User: The target is an N-acetyltransferase domain-containing protein: MDIEIRKMTLEDVESTIELCNICFEESTDIAFAKETFQKYSDDENHIYLVGLKGNKIVAHLKITIIPTIYGEMATYAILNHVCVHPDYRREHYGTHLLDAAMNICKGKNVHSVELWSKNFRTAAHALYKKYGFIPQDAAYFKKVLD
The starting binder is an antibody Fv: VH: QVQLQQSGADLVRPGASVKLSCTASGFTLKDYDMHWVKQRPEQGLEWIGRIDPDKGSTKYAPKFQDKATLTADTSSNTAYLQLSSLTSEDTAVYYCGRGSNIDSWGQGTTLTVSS VL: DIVMTQSQKLMSTSVGDRVSITCKASQIVDIDLAWYQQKPGQSPKPLIYLANTRYTGVPDRFTGSGSGTDFTLTINNVQSDDLADYFCLQLQSDPYTFGAGTKLELK

Here is the predicted structure of the unmutated complex.
Amino acid sequence: MDIEIRKMTLEDVESTIELCNICFEESTDIAFAKETFQKYSDDENHIYLVGLKGNKIVAHLKITIIPTIYGEMATYAILNHVCVHPDYRREHYGTHLLDAAMNICKGKNVHSVELWSKNFRTAAHALYKKYGFIPQDAAYFKKVLD
Amino acid sequence: QVQLQQSGADLVRPGASVKLSCTASGFTLKDYDMHWVKQRPEQGLEWIGRIDPDKGSTKYAPKFQDKATLTADTSSNTAYLQLSSLTSEDTAVYYCGRGSNIDSWGQGTTLTVSS
Amino acid sequence: DIVMTQSQKLMSTSVGDRVSITCKASQIVDIDLAWYQQKPGQSPKPLIYLANTRYTGVPDRFTGSGSGTDFTLTINNVQSDDLADYFCLQLQSDPYTFGAGTKLELK
């Protein structure tokens, strides 16, 4: 049976964070996550998707849509926290979640979709390449601000 | 195979109550939210509410808050819609539906309220 | 309550035509919009969810578009099997609310 895919609601946040904490070995505070989600819930450029088997959240990703004024960098999107629950990892769930994300992006006139994945996540890299993502020849730089 | 089998057509008098059933096969009822929808030719489709069969929690459209009661029996894999204080306005086809996106629908139950 | 308006109650078409059925929300529903097909004597059949995503088995001649408040279901190369009522549904907020429907019939 295929998973159901829909937008995350406030009621889903706790379960979604628990999934993300398992998948990425994170310890996100649930109260903080709910507050942040609710604060930005009206912003159509922040789209949180959940994949459900029955009422159980088993997959997740976030889409961030970034409008731009630059011709070569027309509106694009970034995917974050792409994950499937370890006990439910099947080839089709990751693909179904990505299909929904691509359809949403197409409907919002997004030109390209990008993601970042840590080097050790080789299974995720295989999914992205098979799906059609092209590894980019570019460096990634991060500066923490205080 | 996912199926929702609803109870048969019913003819009832005004003022009575009725309990419509929706039995699931091919999936476990407690794992899915269950919805009920009313359809009349002139009024179209109206969402009545939903129930989480595992927790028993319910949500109703305001119009149906005092009309409808949703229950579920996970041991029989059956969801129920109870309608009270029936009037001619309750004459309609009632559907049950599965999941957040209502991705599967029962065949419908025709309810006729007539004196 | 969010009101979903399908301004065209009846549309006449011919086999092979392209038709567009519109649905407008009274408030922003973003992409929480579904489309259903219903034939006489049958229950609604799911077509599209998340505004533009087809359910498995739905022909690709059915396309959904729009976001926010204005949505369109487009049927390319209409077939006789496509003659039915079509409803939109918003799932952004409770209560869920349906459009009044658009009936597609032959000229």
Where do they meet?

Expert: The heavy chain (HC) meets the target's Gly54–Asn55 loop and a strand running from Glu4 to Lys7. The light chain (LC) shares that strand and reaches a helix bearing Asn103, Ile104 and Lys108. Numbering is sequential along each chain, and residues without an HC or LC label are the target's. All structures and binding changes here are computed, with no measurement to confirm them.

User: The first trial combines HC D31Q and Y32R. What happens?

Expert: HC Asp31 forms a backbone-to-backbone hydrogen bond with Asn55, and HC Tyr32 rests on Gly54. Predicted binding is greatly reduced, and no reliable pose emerges. A flexible, charged arginine may be a poor substitute for a flat ring against glycine, though either mutation could be responsible.

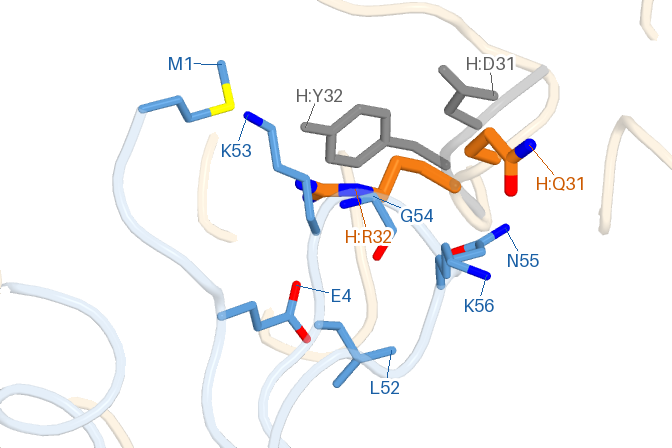
HC D31Q and Y32R overlaid on the earlier pose near Gly54 and Asn55, with old side chains gray, new ones orange and target residues blue. Here and below, any dashes link polar atoms that lie close in one sampled model; the text counts only contacts that most of the models share.

User: What about HC K30Y and S100Y with LC T56G?

Expert: HC Lys30 grazes Asn55, HC Ser100 hydrogen-bonds to Glu4 and Arg6, and LC Thr56 has no stable contact. This variant is expected to be a much weaker binder. Its placement is uncertain, so new contacts cannot be read, but tyrosine may be too large for the serine's spot beside the strand.

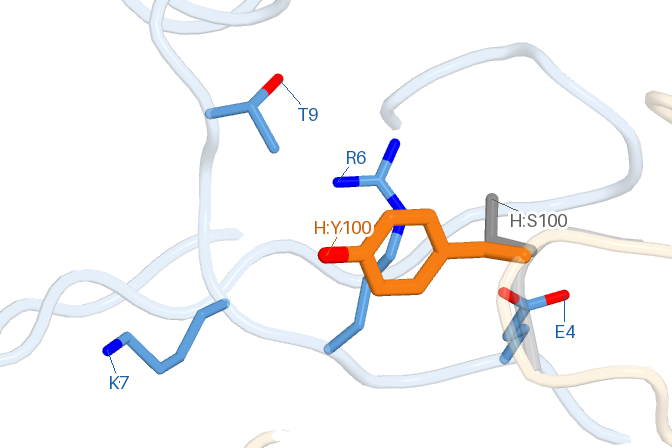
HC S100Y overlaid on the earlier pose, near Glu4, Arg6 and Lys7.

User: And LC N52T alone?

Expert: LC Asn52 lies against Asn103 and hydrogen-bonds to its backbone. The mutation is computed to be strongly unfavorable, leaving no trustworthy pose. Threonine may fail to reach that backbone, and its branch close to the main chain may fit badly here.

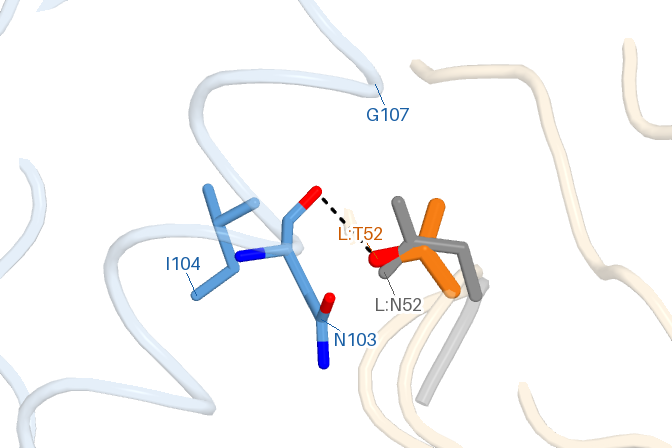
LC N52T beside Asn103, Ile104 and Gly107.

User: How does HC S57K with LC T53V fare?

Expert: HC Ser57 has no lasting contact, while LC Thr53 hydrogen-bonds to Asn103. Predicted binding is improved, and this becomes the working design. HC Lys57 forms a salt bridge with Glu11, and LC Val53 sits against Ala100. Both pairings make chemical sense, opposite charges in one and nonpolar surfaces in the other, but their shares cannot be separated.

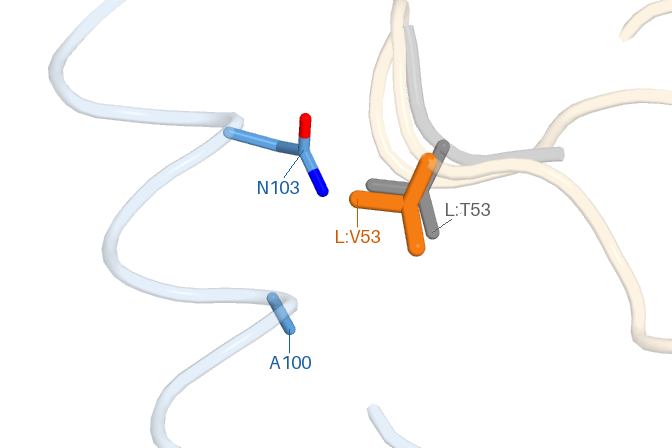
LC T53V beside Ala100 and Asn103.

User: What does HC G99S do?

Expert: HC Gly99 only brushes Glu4. The mutation is computed to be favorable and is kept. The serine also hardly touches Glu4, but HC Asn101 gains a hydrogen bond to it, and HC Asp103 no longer sits near its negative charge. The benefit is probably indirect, through a small adjustment of CDR-H3.

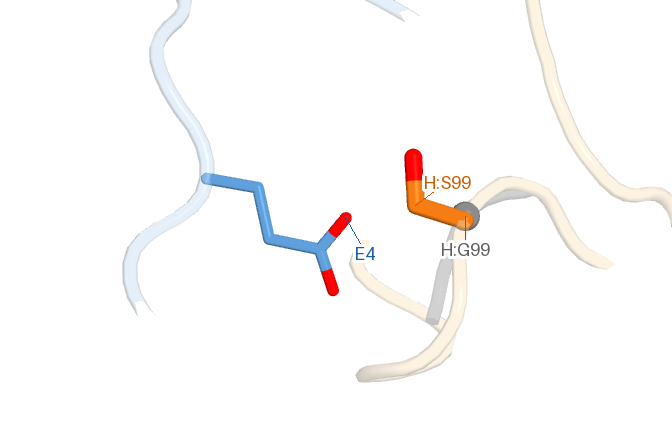
HC G99S near Glu4.

User: Next, HC Y32G with D33S?

Expert: HC Tyr32 covers Gly54, and HC Asp33 hydrogen-bonds to Asn55 through both backbone and side chain. Predicted binding is sharply reduced. The backbone of HC Gly32 bonds to Asn55, but the packing on Gly54 is gone and HC Ser33 makes no steady contact. HC Asn101 also loosens on Glu4, and LC Leu50 leaves Arg6, suggesting that this loop helps seat the whole Fv.

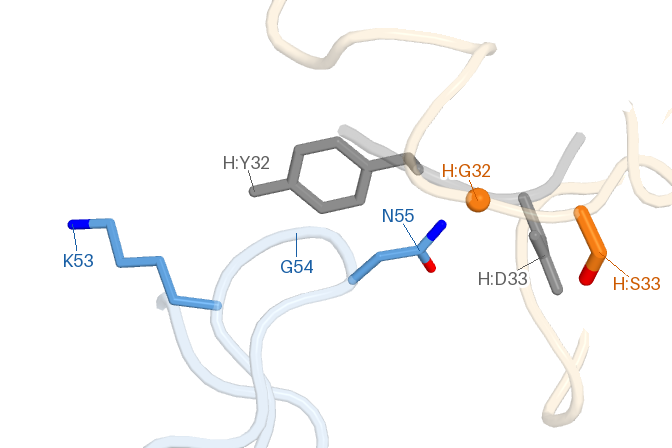
HC Y32G and D33S beside Lys53, Gly54 and Asn55.

User: What comes of HC D52E and N101S?

Expert: HC Asp52 skims Asn55. HC Asn101 packs and hydrogen-bonds with Glu4 and also bonds to the Ile5 backbone. The pair is expected to give a weaker binder. HC Ser101 holds Glu4 but loses Ile5, while the longer HC Glu52 approaches Glu11. Either the missing bond or the repulsion could explain it.

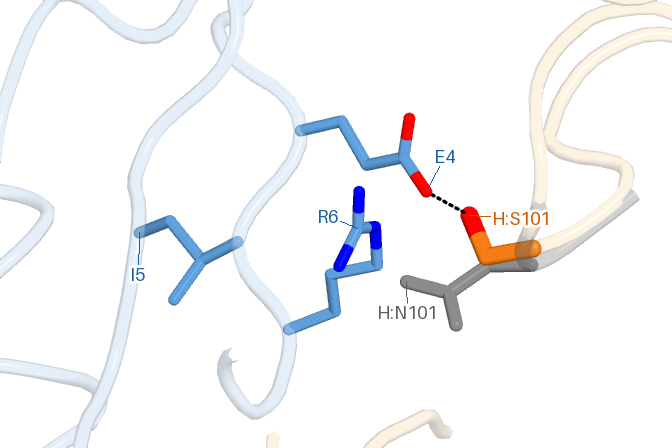
HC N101S beside Glu4, Ile5 and Arg6.

User: And HC D103N together with LC Y96R?

Expert: Neither HC Asp103 nor LC Tyr96 contacts the target steadily in the working design. Predicted binding is improved, so both mutations carry forward. HC Asn103 just grazes Glu4, and LC Arg96 has no stable contact, so contacts explain little. Less negative charge near the acidic Asp2 and Glu4 may help.

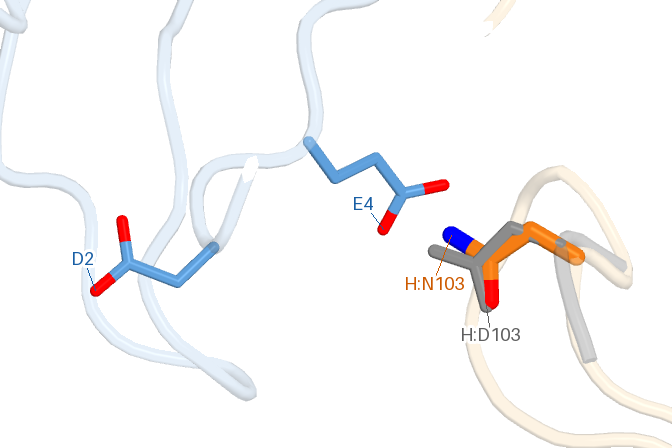
HC D103N near Asp2 and Glu4.

User: What is the effect of HC M34I?

Expert: HC Met34 makes no regular contact with the target. Predicted binding is essentially unchanged, and methionine stays. The isoleucine makes none either, consistent with a mild hydrophobic swap outside the interface.

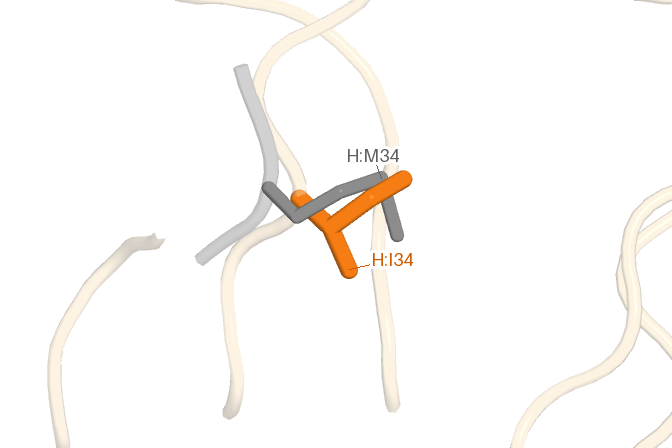
HC M34I, with no target residue close enough to draw.

User: How about LC I28F, N52G and V53I?

Expert: LC Ile28 brushes Glu44, LC Asn52 bonds to the Asn103 backbone, and LC Val53 touches Ala100. The set is computed to be about neutral and is not adopted. LC Phe28 only skims Asp42 and Glu44, LC Gly52 loses the hydrogen bond, and LC Ile53 spans Ala100 and Asn103. That bond is therefore dispensable in this setting. The extra packing may compensate, or threonine's earlier trouble at LC 52 may have come from its shape.

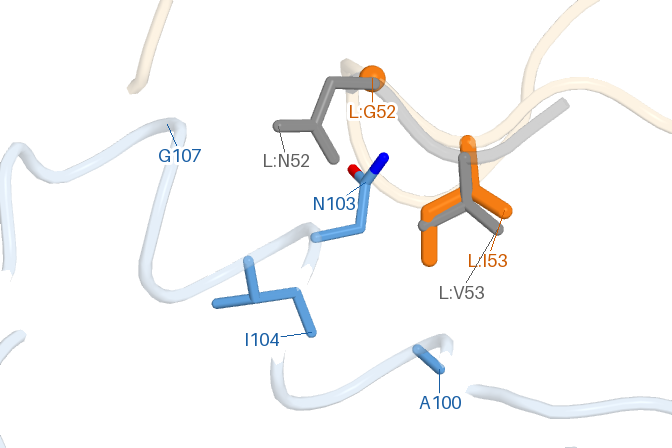
LC N52G and V53I beside Ala100, Asn103 and Ile104.

User: What if LC V53I comes with HC S100G?

Expert: LC Val53 rests on Ala100, and HC Ser100 bonds to Glu4 through its backbone and to Glu4 and Arg6 through its hydroxyl. Predicted binding is about the same, so the working design stands. HC Gly100 keeps the backbone bond, and LC Ile53 again adds contact with Asn103. The hydroxyl seems to matter little, unless a loss and a gain cancel.

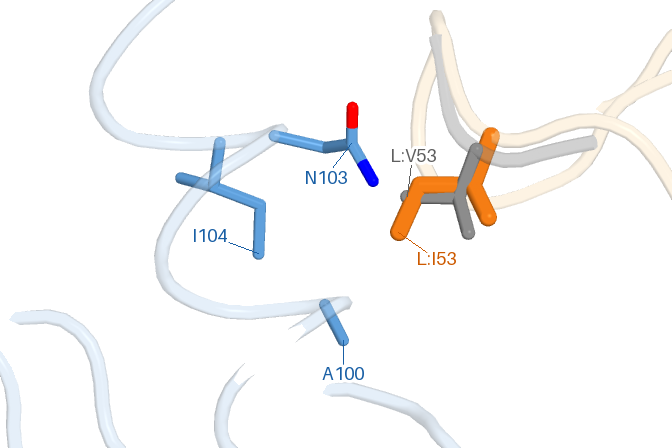
LC V53I beside Ala100, Asn103 and Ile104.

User: What happens with HC K30F, HC D31E and LC D30N?

Expert: HC Lys30 barely reaches Asn55, which HC Asp31 holds through its backbone. LC Asp30 forms salt bridges with Lys7 and Lys108, though it lies close to Glu44. This combination is computed to be unfavorable. HC Phe30 has no steady contact, HC Glu31 keeps the backbone-to-backbone bond, and neutral LC Asn30 loses the salt bridges. That loss is the likeliest cause, apparently outweighing any relief from repulsion by Glu44.

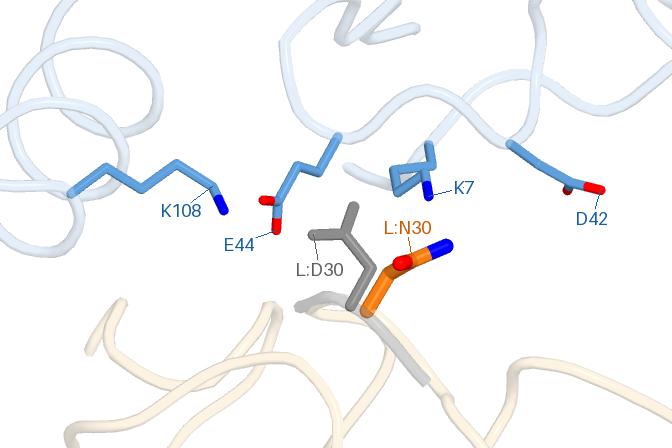
LC D30N among Lys7, Asp42, Glu44 and Lys108.

User: And HC D33T, D54E and S99Y?

Expert: HC Asp33 hydrogen-bonds to Asn55, HC Asp54 has no stable contact, and HC Ser99 grazes Glu4. The variant is expected to be a stronger binder and becomes the working design. HC Tyr99 lies against Ile3, Glu4 and Gly54 and hydrogen-bonds to the backbones of Asp2, Leu52 and Gly54. HC Thr33 preserves the bonds to Asn55, HC Glu54 stays out of contact, and HC Asn101 gives up a bond to Glu4. Tyrosine bridging the strand and loop is the most plausible source of the gain, although it is not tested alone.

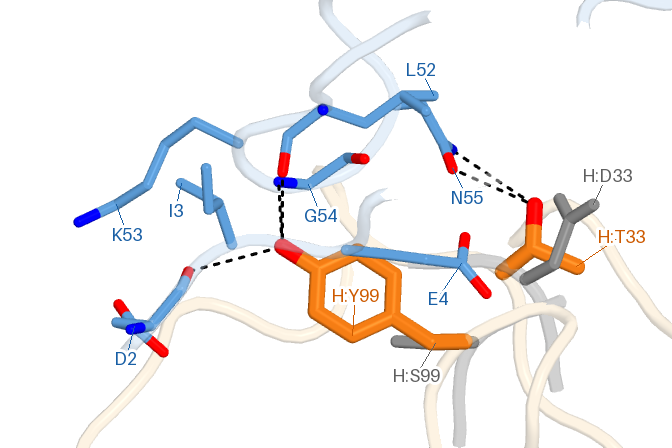
HC S99Y and D33T near Asp2, Ile3, Glu4, Leu52, Gly54 and Asn55.

User: What does HC T33G do from there?

Expert: HC Thr33 engages Asn55 with its backbone and its hydroxyl. Predicted binding is reduced. Glycine retains only the backbone bond, suggesting that the side-chain bond, which aspartate also supplied, is worth having. Added loop flexibility may contribute.

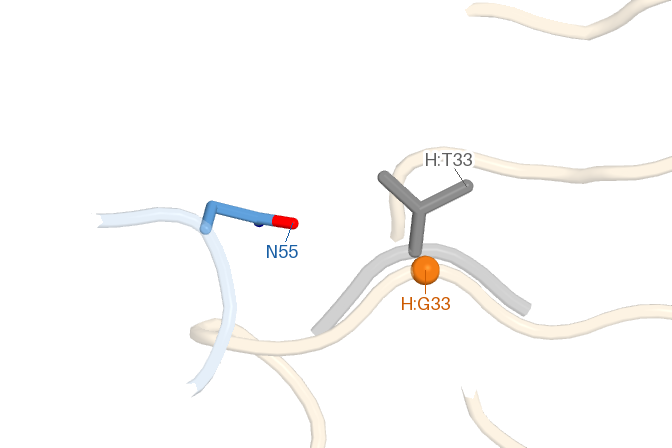
HC T33G beside Asn55.

User: How does LC I31Y turn out?

Expert: LC Ile31 nestles against Lys7 and Ile104. The mutant is expected to be a far weaker binder. Tyrosine contacts Ile47, Ile104 and Lys108 but leaves Lys7, and LC Asp30 loses its salt bridge with Lys108. The ring is probably too bulky and disrupts the neighboring charge pair.

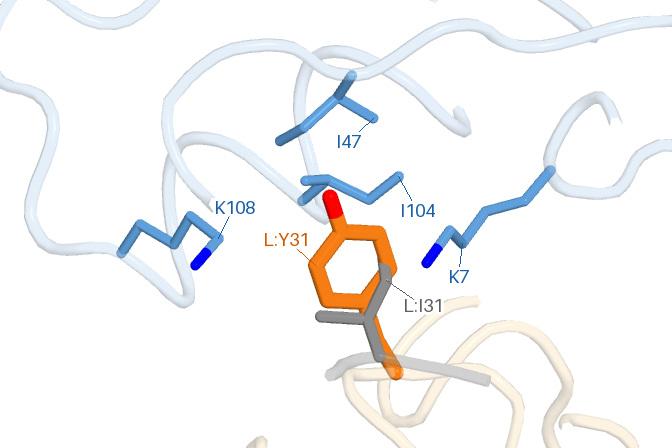
LC I31Y among Lys7, Ile47, Ile104 and Lys108.

User: And HC S100V with LC V53T?

Expert: HC Ser100 now bonds to Glu4 only through its backbone, and LC Val53 sits on Ala100. These mutations are computed to be unfavorable. HC Val100 keeps the backbone bond and adds packing against Arg6, while LC Thr53 trades Ala100 for its original hydrogen bond to Asn103. This fits a preference for nonpolar contact at LC 53, but a branched residue at HC 100 may also be costly.

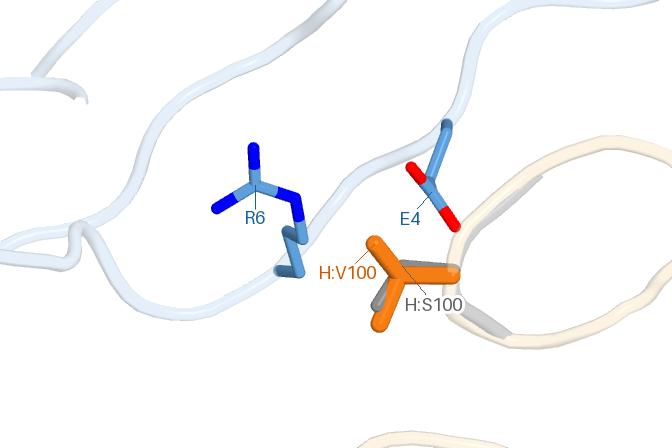
HC S100V beside Glu4 and Arg6.

User: Which design is best overall?

Expert: The one carrying HC D33T, D54E, S57K, G99Y and D103N with LC T53V and Y96R. It is expected to be a much stronger binder than the start, and its interface is modelled with confidence. It shows a salt bridge from HC Arg98 to Asp2, while the earlier one from HC Lys57 to Glu11 is not among its contacts.
Its sequence is: VH: QVQLQQSGADLVRPGASVKLSCTASGFTLKDYTMHWVKQRPEQGLEWIGRIDPEKGKTKYAPKFQDKATLTADTSSNTAYLQLSSLTSEDTAVYYCGRYSNINSWGQGTTLTVSS VL: DIVMTQSQKLMSTSVGDRVSITCKASQIVDIDLAWYQQKPGQSPKPLIYLANVRYTGVPDRFTGSGSGTDFTLTINNVQSDDLADYFCLQLQSDPRTFGAGTKLELK

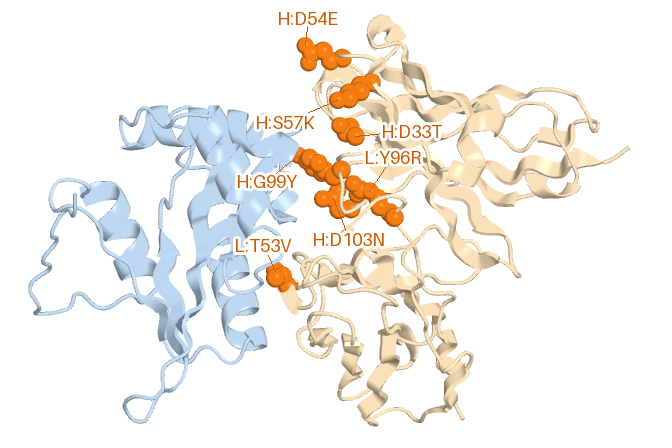
The final complex, with the target pale blue, the binder pale orange and side chains that differ from the start as orange spheres.

User: So what does this target want from a binder?

Expert: Along the strand and loop, the predictions favor tyrosine at HC 99 to bridge the two, a small residue at HC 100, and asparagine at HC 101 to reach the Ile5 backbone. They favor keeping HC Tyr32 over Gly54 and a side chain at HC 33 that bonds to Asn55, such as threonine or aspartate.

Toward the helix, they favor LC Asp30 for Lys7 and Lys108, a compact hydrophobic residue at LC 31, asparagine at LC 52, and valine or isoleucine at LC 53 against Ala100. LC Asp32 pairing with Lys7, and LC Tyr49 and Leu50 lying on Ile5, complete the interface but are never varied.

The clearest things to avoid, each computed to be unfavorable alone, are tyrosine at LC 31, threonine at LC 52 and glycine at HC 33. Evidence from combined mutations also argues, less firmly, against bulk at HC 100, neutralizing LC Asp30, and placing acidic groups near Glu4 or Glu11.